Changing a nanobody's interface with PqqD

The starting design is a 123-residue nanobody that lays its framework and CDR3 loop against the strands of its target, coenzyme PQQ synthesis protein D (PqqD) from Eubacteriales. No experiment stands behind these structures or outcomes; all are predictions.

Target: MDMKESVKLKKQLNVTDLSGEKVMIDFESGKYFMIKGAGNDIWDLIQEEITVEDIINRLLGEYDVSREECTASVQEFLGKLKELDFI

Starting binder: QLQLQESGPGLVKPSETLSLTCTVSGGSISTGNVYWGWIRQPPGKGLEWIGHIDYGGSAKYNPSLENRVTISVDTSKNQFSLKLSSVTAADTAVYYCARLEDLTEDPAEGDVRGQGTLVTVSS

Predicted starting complex, target first:
Amino acid sequence: MDMKESVKLKKQLNVTDLSGEKVMIDFESGKYFMIKGAGNDIWDLIQEEITVEDIINRLLGEYDVSREECTASVQEFLGKLKELDFI
Amino acid sequence: QLQLQESGPGLVKPSETLSLTCTVSGGSISTGNVYWGWIRQPPGKGLEWIGHIDYGGSAKYNPSLENRVTISVDTSKNQFSLKLSSVTAADTAVYYCARLEDLTEDPAEGDVRGQGTLVTVSS
């Protein structure tokens, strides 16, 4: 995804928060998912419109990783969300 | 093809323990990066996640139920189970077992759930 592209969660899911993990139920498809680690932070950030670059900058402020590693992880996670039509 | 099937009593008395078993066929419960879970839907309400377990026996539960719920796995029988103690009428629901994917890891196969079984809590 383009670094300046904005993303926002566009689908309502049934979400249970477990203090740093989330269990989600997509009622329409019947699929069930768990989100752990930094994926939780990304999920919280995309509740409002935000750019890919701003997601990366926020995570770099919280995690001890290189920008290259963070960018790859964010792009991979957002790619999964786009494949599922969540963004 | 992987299939999950719920089994157990459809009627449970108040204050007793609801007990269900999920049998996994067409695949192995001993699969990494997935979780084996229980979900319920009370009549006219949305889905509620109860809890899940990995094949090594590490379980997590919905905080609203955690003091009453136990999930166990039996890899030798390719099964996992739910026990919910001290039930009331509020625990009447359709109960589903399911395989949960971890979105932060690569999933093994597509998501799977059972057909669901109605458990009624009644005197």
């Amino acid at each position: 995804m383009d670094m300046k592209e904005s993303v926002k969660l566009k689908k309502q899911l049934n979400v249970t928060d477990l203090s740093g993990e989330k269990v989600m139920i997509d009622f329409e498809s019947g699929k069930y998912f768990m989100i752990k680690g930094a994926g939780n932070d990304i999920w919280d950030l995309i509740q409002e419109e935000i750019t890919v670059e701003d997601i990366i900058n926020r995570l770099l402020g919280e995690y001890d990783v290189s920008r290259e590693e963070c960018t790859a992880s964010v792009q991979e996670f957002l790619g999964k969300l786009k494949e599922l039509d969540f963004i | 093809q992987l299939q999950l099937q719920e089994s157990g009593p459809g009627l449970v008395k108040p204050s007793e323990t609801l007990s269900l078993t999920c049998t996994v066929s067409g695949g192995s419960i001993s699969t990494g990066n997935v979780y084996w879970g229980w979900i319920r839907q009370p009549p006219g309400k949305g889905l509620e996640w109860i809890g899940h377990i990995d094949y090594g026996g590490s379980a997590k539960y919905n905080p609203s139920l955690e003091n009453r719920v136990t999930i166990s796995v039996d890899t030798s029988k390719n099964q996992f189970s739910l026990k919910l103690s001290s039930v009331t009428a509020a625990d009447t629901a359709v109960y589903y077992c399911a395989r949960l994917e971890d979105l932060t890891e690569d999933p093994a196969e597509g998501d799977v759930r059972g057909q669901g079984t109605l458990v009624t809590v009644s005197s």

Numbering is sequential along each chain, not by an antibody scheme. The binder's Leu47 and Trp49 cover a patch around target Val23 and Ile25. In CDR3, Glu101 and Leu103 form backbone hydrogen bonds with the target strand carrying Tyr32 and Met34, and Asp102 forms a salt bridge with target Lys36.

The binder is first altered by changing glutamate 105 to lysine, and its predicted grip stays about as it was. This CDR3 residue, which only grazed target Lys80, gains a backbone hydrogen bond to it, but the salt bridge to target Lys36 disappears, perhaps cancelling the gain. The change is dropped.

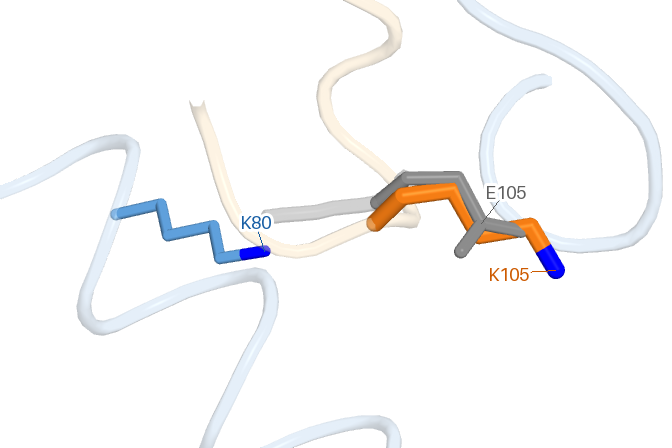
Glutamate 105 to lysine beside target Lys80, with the old side chain gray, the new one orange and the target blue. The close-ups each come from a single predicted structure, whose polar contacts are dashed; some don't hold up in repeat predictions, and the text doesn't count them.

Tyrosine 35 to leucine, leucine 103 to glutamate and glutamate 105 to aspartate together leave predicted binding much the same and are not kept. In CDR1, Leu35 still rests on target Met34. Binder Glu103 gives up leucine's hydrophobic contacts, and the backbone pairing is lost, while binder Asp105 bridges to target Lys80 but nears the like-charged Glu76. The contacts do not explain why these losses cost so little.

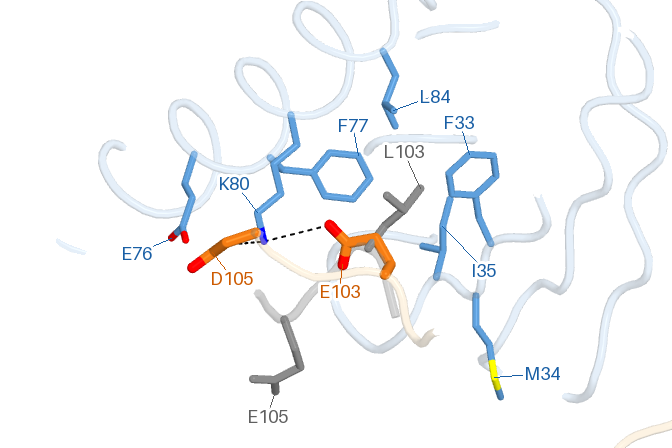
Leucine 103 to glutamate and glutamate 105 to aspartate, with target Phe33, Glu76 and Lys80.

The aspartate 102 to glutamine variant is computed to perform on par with the start, which stays. Its placement is uncertain, but a neutral amide cannot keep the salt bridge to target Lys36, so that bridge seems dispensable here.

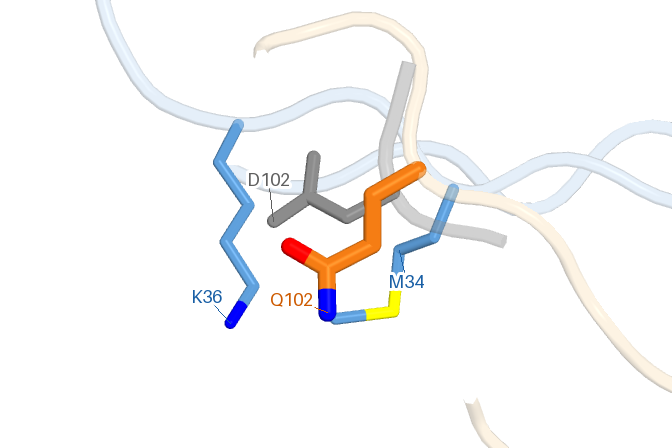
Aspartate 102 to glutamine, with target Met34 and Lys36.

Changing aspartate 111 to glutamate is estimated to make little difference to binding and is set aside. The aspartate, in CDR3, lies against target Lys31; the longer acid only skims that residue and its neighbours.

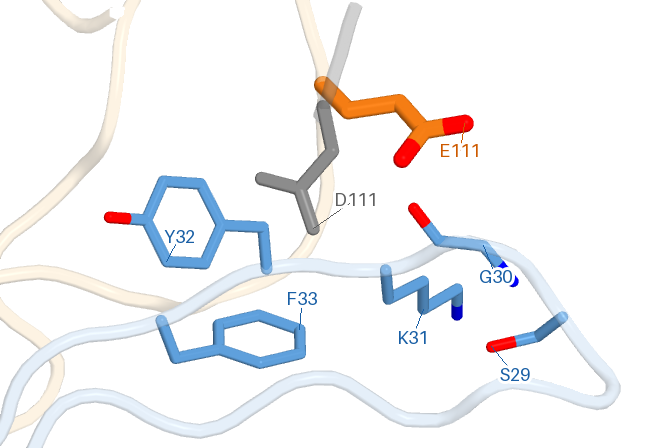
Aspartate 111 to glutamate, with target Gly30, Lys31 and Tyr32.

With histidine 52 changed to arginine, the design is expected to be an equivalent binder, so the start stands. The CDR2 histidine leans on target Met34, but the arginine cannot be placed reliably.

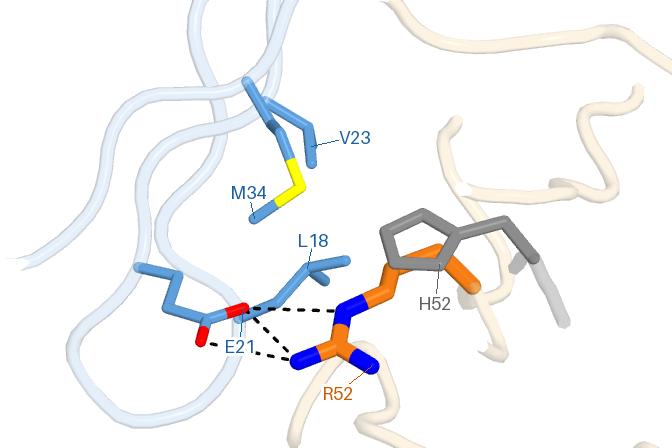
Histidine 52 to arginine, with target Glu21, Val23 and Met34.

Changing leucine 103 to arginine tightens the predicted grip and is carried forward. Leucine sat against target Phe33, Ile35 and Leu84, whereas arginine finds no lasting partner, and the pose shifts. Binder Trp49 gains target Tyr32, and binder Leu100 gains target Met34. The binder's Glu101 loses its backbone bonds to the target strand, which in this pose pairs with binder Ala108 and Gly110. The benefit plausibly comes from this rearrangement, as a charged residue leaves a hydrophobic site.

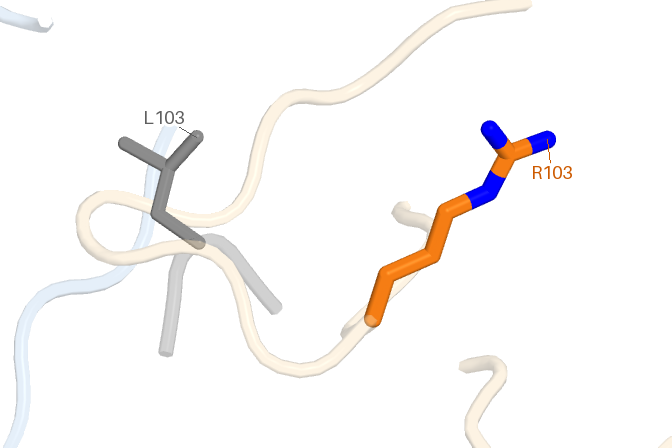
Leucine 103 to arginine, with the old binder laid onto the new pose and no target residue near enough to draw.

Tyrosine 35 to asparagine is a predicted regression from the best design so far. The ring lay on target Met34, and the new pose is unresolved. Since leucine was tolerated, albeit in the earlier pose and among other changes, the position may need hydrophobic bulk.

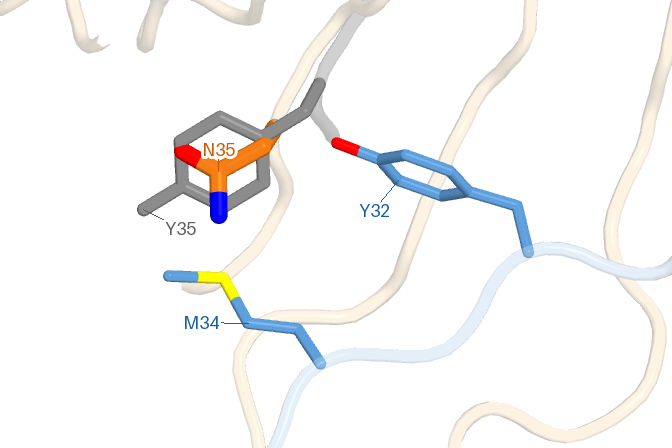
Tyrosine 35 to asparagine, with target Tyr32 and Met34.

The variant combining tyrosine 61 to isoleucine, alanine 108 to phenylalanine and glycine 110 to leucine is computed to perform far worse. Tyr61, in CDR2, only brushed target Leu18, but the other two paired with the target strand. No dependable pose emerges; added bulk may obstruct that pairing.

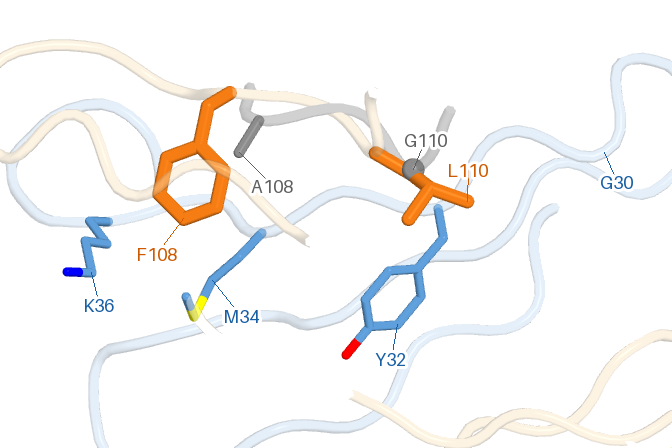
Alanine 108 to phenylalanine and glycine 110 to leucine, with target Tyr32 and Met34.

Changing glutamate 109 to aspartate is estimated to diminish binding. The CDR3 glutamate lies across target Phe33 and forms a salt bridge with target Lys31. Aspartate keeps the charge but may be too short to do both, though its placement is uncertain.

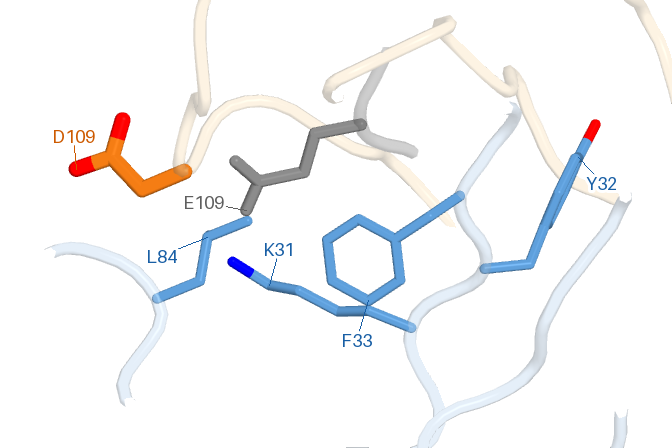
Glutamate 109 to aspartate, laid onto the earlier pose, with target Lys31 and Phe33.

With tyrosine 35 to phenylalanine, aspartate 106 to glycine and proline 107 to lysine installed, the design is expected to be an inferior binder. Binder Tyr35 touched target Met34, binder Asp106 made only glancing contact, and binder Pro107 nestled against target Ile35, Phe77 and Leu84. Lysine may suit that hydrophobic patch poorly, but the pose is unclear and no single change can be blamed.

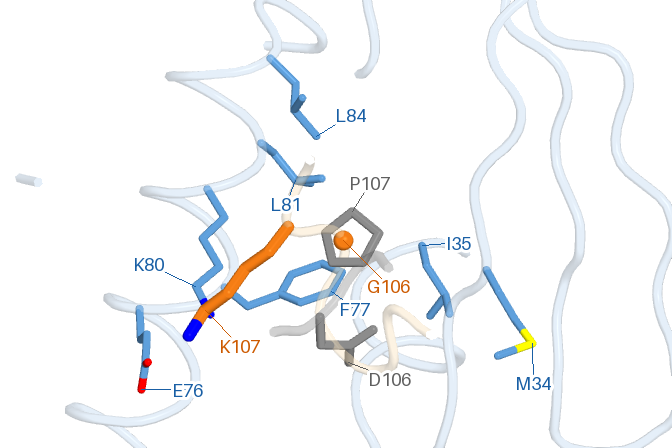
Proline 107 to lysine and aspartate 106 to glycine, laid onto the earlier pose, with target Ile35, Phe77 and Leu84.

Changing glycine 110 to leucine alone loosens the predicted grip. Glycine's backbone bonded to target Tyr32, and the variant has no settled pose. The pairing may depend on glycine's small size or backbone freedom.

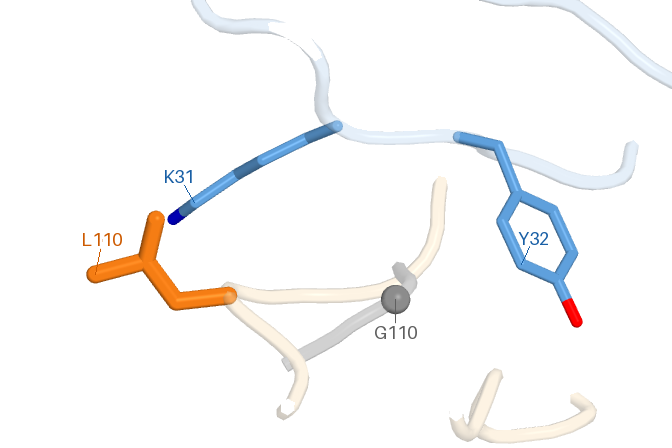
Glycine 110 to leucine, laid onto the earlier pose, with target Lys31 and Tyr32.

Glycine 37 to arginine, histidine 52 to serine and arginine 99 to tyrosine together give a large predicted regression. Binder Gly37 and His52 lightly met target Tyr32, and binder Arg99 had no stable contact. Arginine at 37 might crowd the interface, but without a reliable pose the cause stays open.

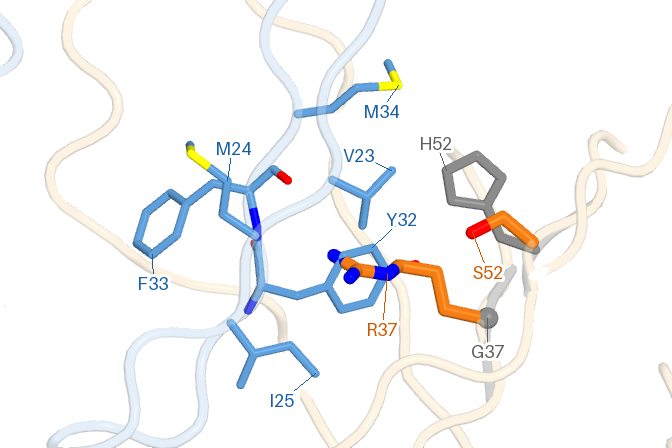
Glycine 37 to arginine and histidine 52 to serine, laid onto the earlier pose, with target Val23, Tyr32 and Met34.

The variant carrying proline 107 to glutamine, glutamate 109 to glycine and glycine 110 to phenylalanine is computed to perform far worse. Its pose is uncertain, but it puts a polar group where proline met target Phe77, removes the acid facing target Lys31 and enlarges the strand-pairing glycine. Any of these could contribute.

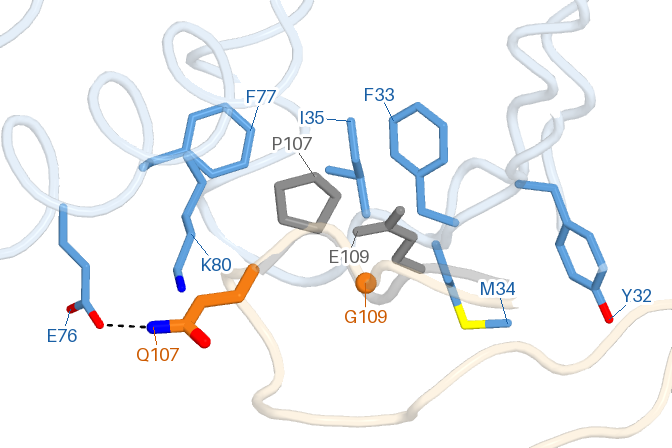
Proline 107 to glutamine and glutamate 109 to glycine, with target Phe33, Ile35 and Phe77.

Changing proline 107 to leucine is estimated to boost binding, and it joins Arg103 in the best design so far. Leucine keeps target Phe77 and trades target Ile35 and Leu84 for Lys80. Binder Arg103 and Thr104 now reach target Lys80 and Glu76, respectively, and binder His52 settles on target Met34. Releasing proline's backbone constraint may let the loop fit the helix better.

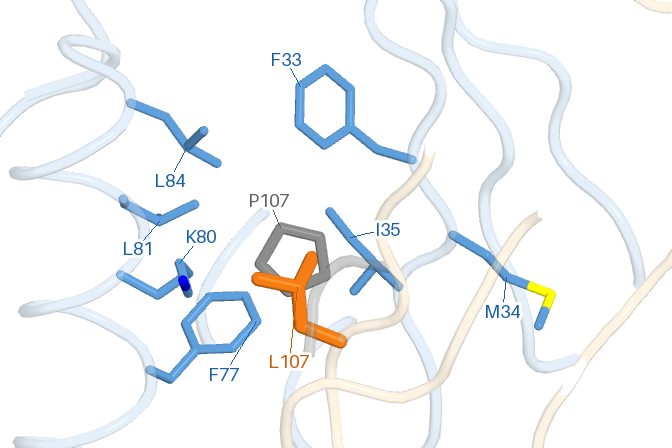
Proline 107 to leucine, with target Ile35, Phe77, Lys80 and Leu84.

With aspartate 106 changed to serine, the design is expected to be a superior binder, and serine is kept. In the current loop, either residue pairs with the backbone of target Lys36, hydrogen-bonds to that of target Gly39 and touches target Phe77. Serine adds no contact, so the gain may reflect removing a charge from a partly nonpolar site.

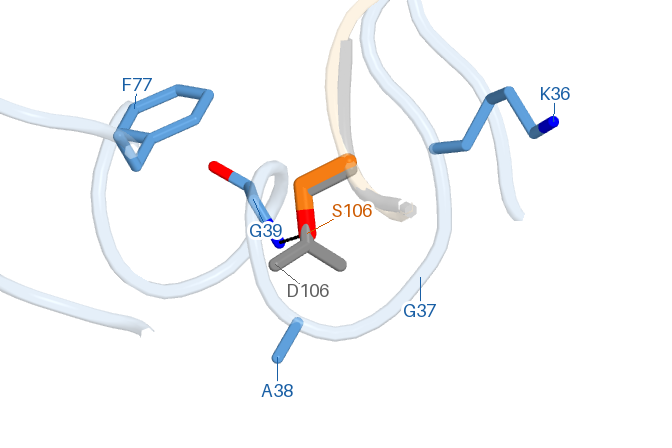
Aspartate 106 to serine, with target Lys36, Gly39 and Phe77.

Changing glycine 110 to tryptophan greatly loosens the predicted grip. The backbone bond to target Tyr32 survives and the indole adds packing against that residue, so the contacts do not explain the loss. Strain from replacing glycine would fit both this and the leucine result.

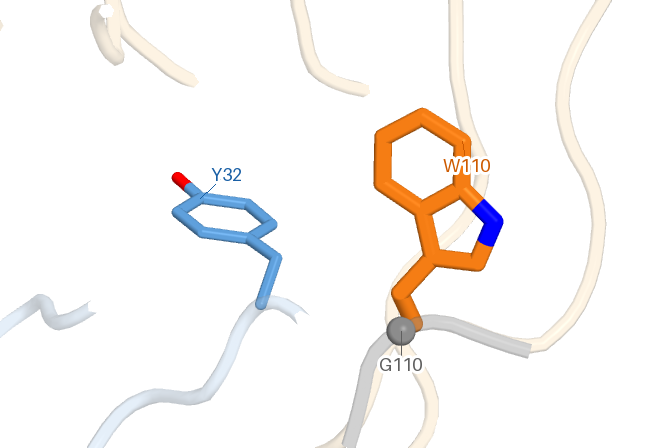
Glycine 110 to tryptophan, with target Tyr32.

Asparagine 33 to aspartate, aspartate 102 to tryptophan and serine 106 to aspartate together are a predicted regression. Position 33, in CDR1, holds no steady contact either way. Binder Trp102 replaces the salt bridge with packing against target Met34 and Lys36, and binder Tyr35 loses its hydrogen bond to that lysine. Restoring aspartate at 106 undoes an earlier gain and probably contributes.

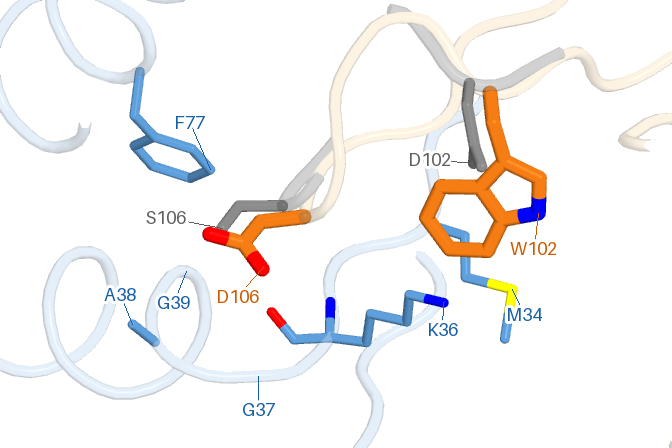
Serine 106 to aspartate and aspartate 102 to tryptophan, with target Met34, Lys36 and Phe77.

The variant with alanine 98 to phenylalanine, threonine 104 to histidine and serine 106 to phenylalanine is computed to outperform the best design so far, and all three CDR3 changes are kept. Binder Phe106 retains the backbone bond to target Lys36 and lodges among the target's helical Ala38, Gly39, Ile42, Ser73 and Phe77. Binder His104 meets target Glu76 and Phe77, while binder Phe98 loses alanine's contact with target Tyr32. Filling the largely nonpolar site is a plausible cause, though no variant isolates it.

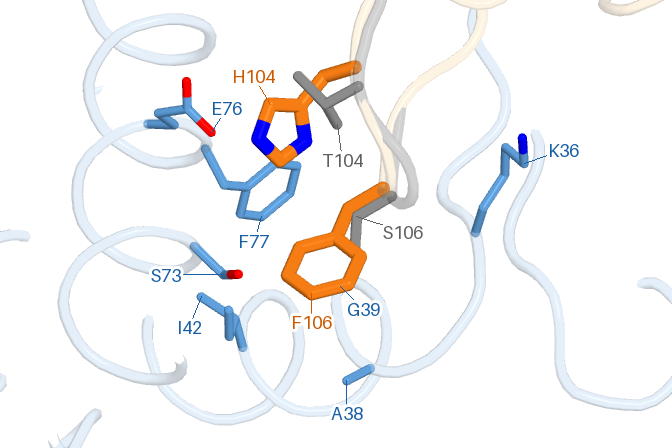
Serine 106 to phenylalanine and threonine 104 to histidine, with target Ile42, Ser73, Glu76 and Phe77.

This is the best design overall, predicted to bind far better than the start, with a confidently modelled interface. It carries Phe98, Arg103, His104, Phe106 and Leu107.

Final binder: QLQLQESGPGLVKPSETLSLTCTVSGGSISTGNVYWGWIRQPPGKGLEWIGHIDYGGSAKYNPSLENRVTISVDTSKNQFSLKLSSVTAADTAVYYCFRLEDRHEFLAEGDVRGQGTLVTVSS

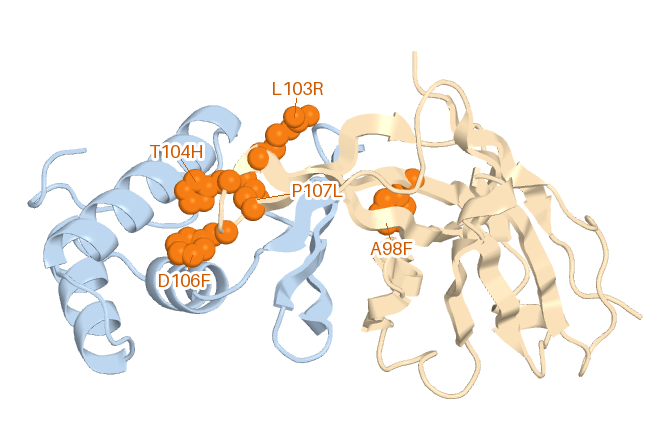
The final complex, with the target pale blue, the binder pale orange and side chains that differ from the start as orange spheres.

The predictions favor a binder whose CDR3 backbone pairs with target Tyr32, Met34 and Lys36, here through Gly110, Ala108 and Phe106. On the binder, they favor glycine at 110, glutamate over aspartate at 109, leucine over proline at 107, and arginine over leucine at 103, apparently for its effect on the pose. Position 106 does better with serine than aspartate, and with phenylalanine as part of a combined change. Around the loop, the binder's hydrophobic Tyr35, Ile39, Leu47, Trp49 and Leu100 cover the target's strands. The predictions disfavor bulk at binder position 110, even when it adds contact, and a small polar residue at 35; less certainly, they disfavor polar or charged side chains at 107.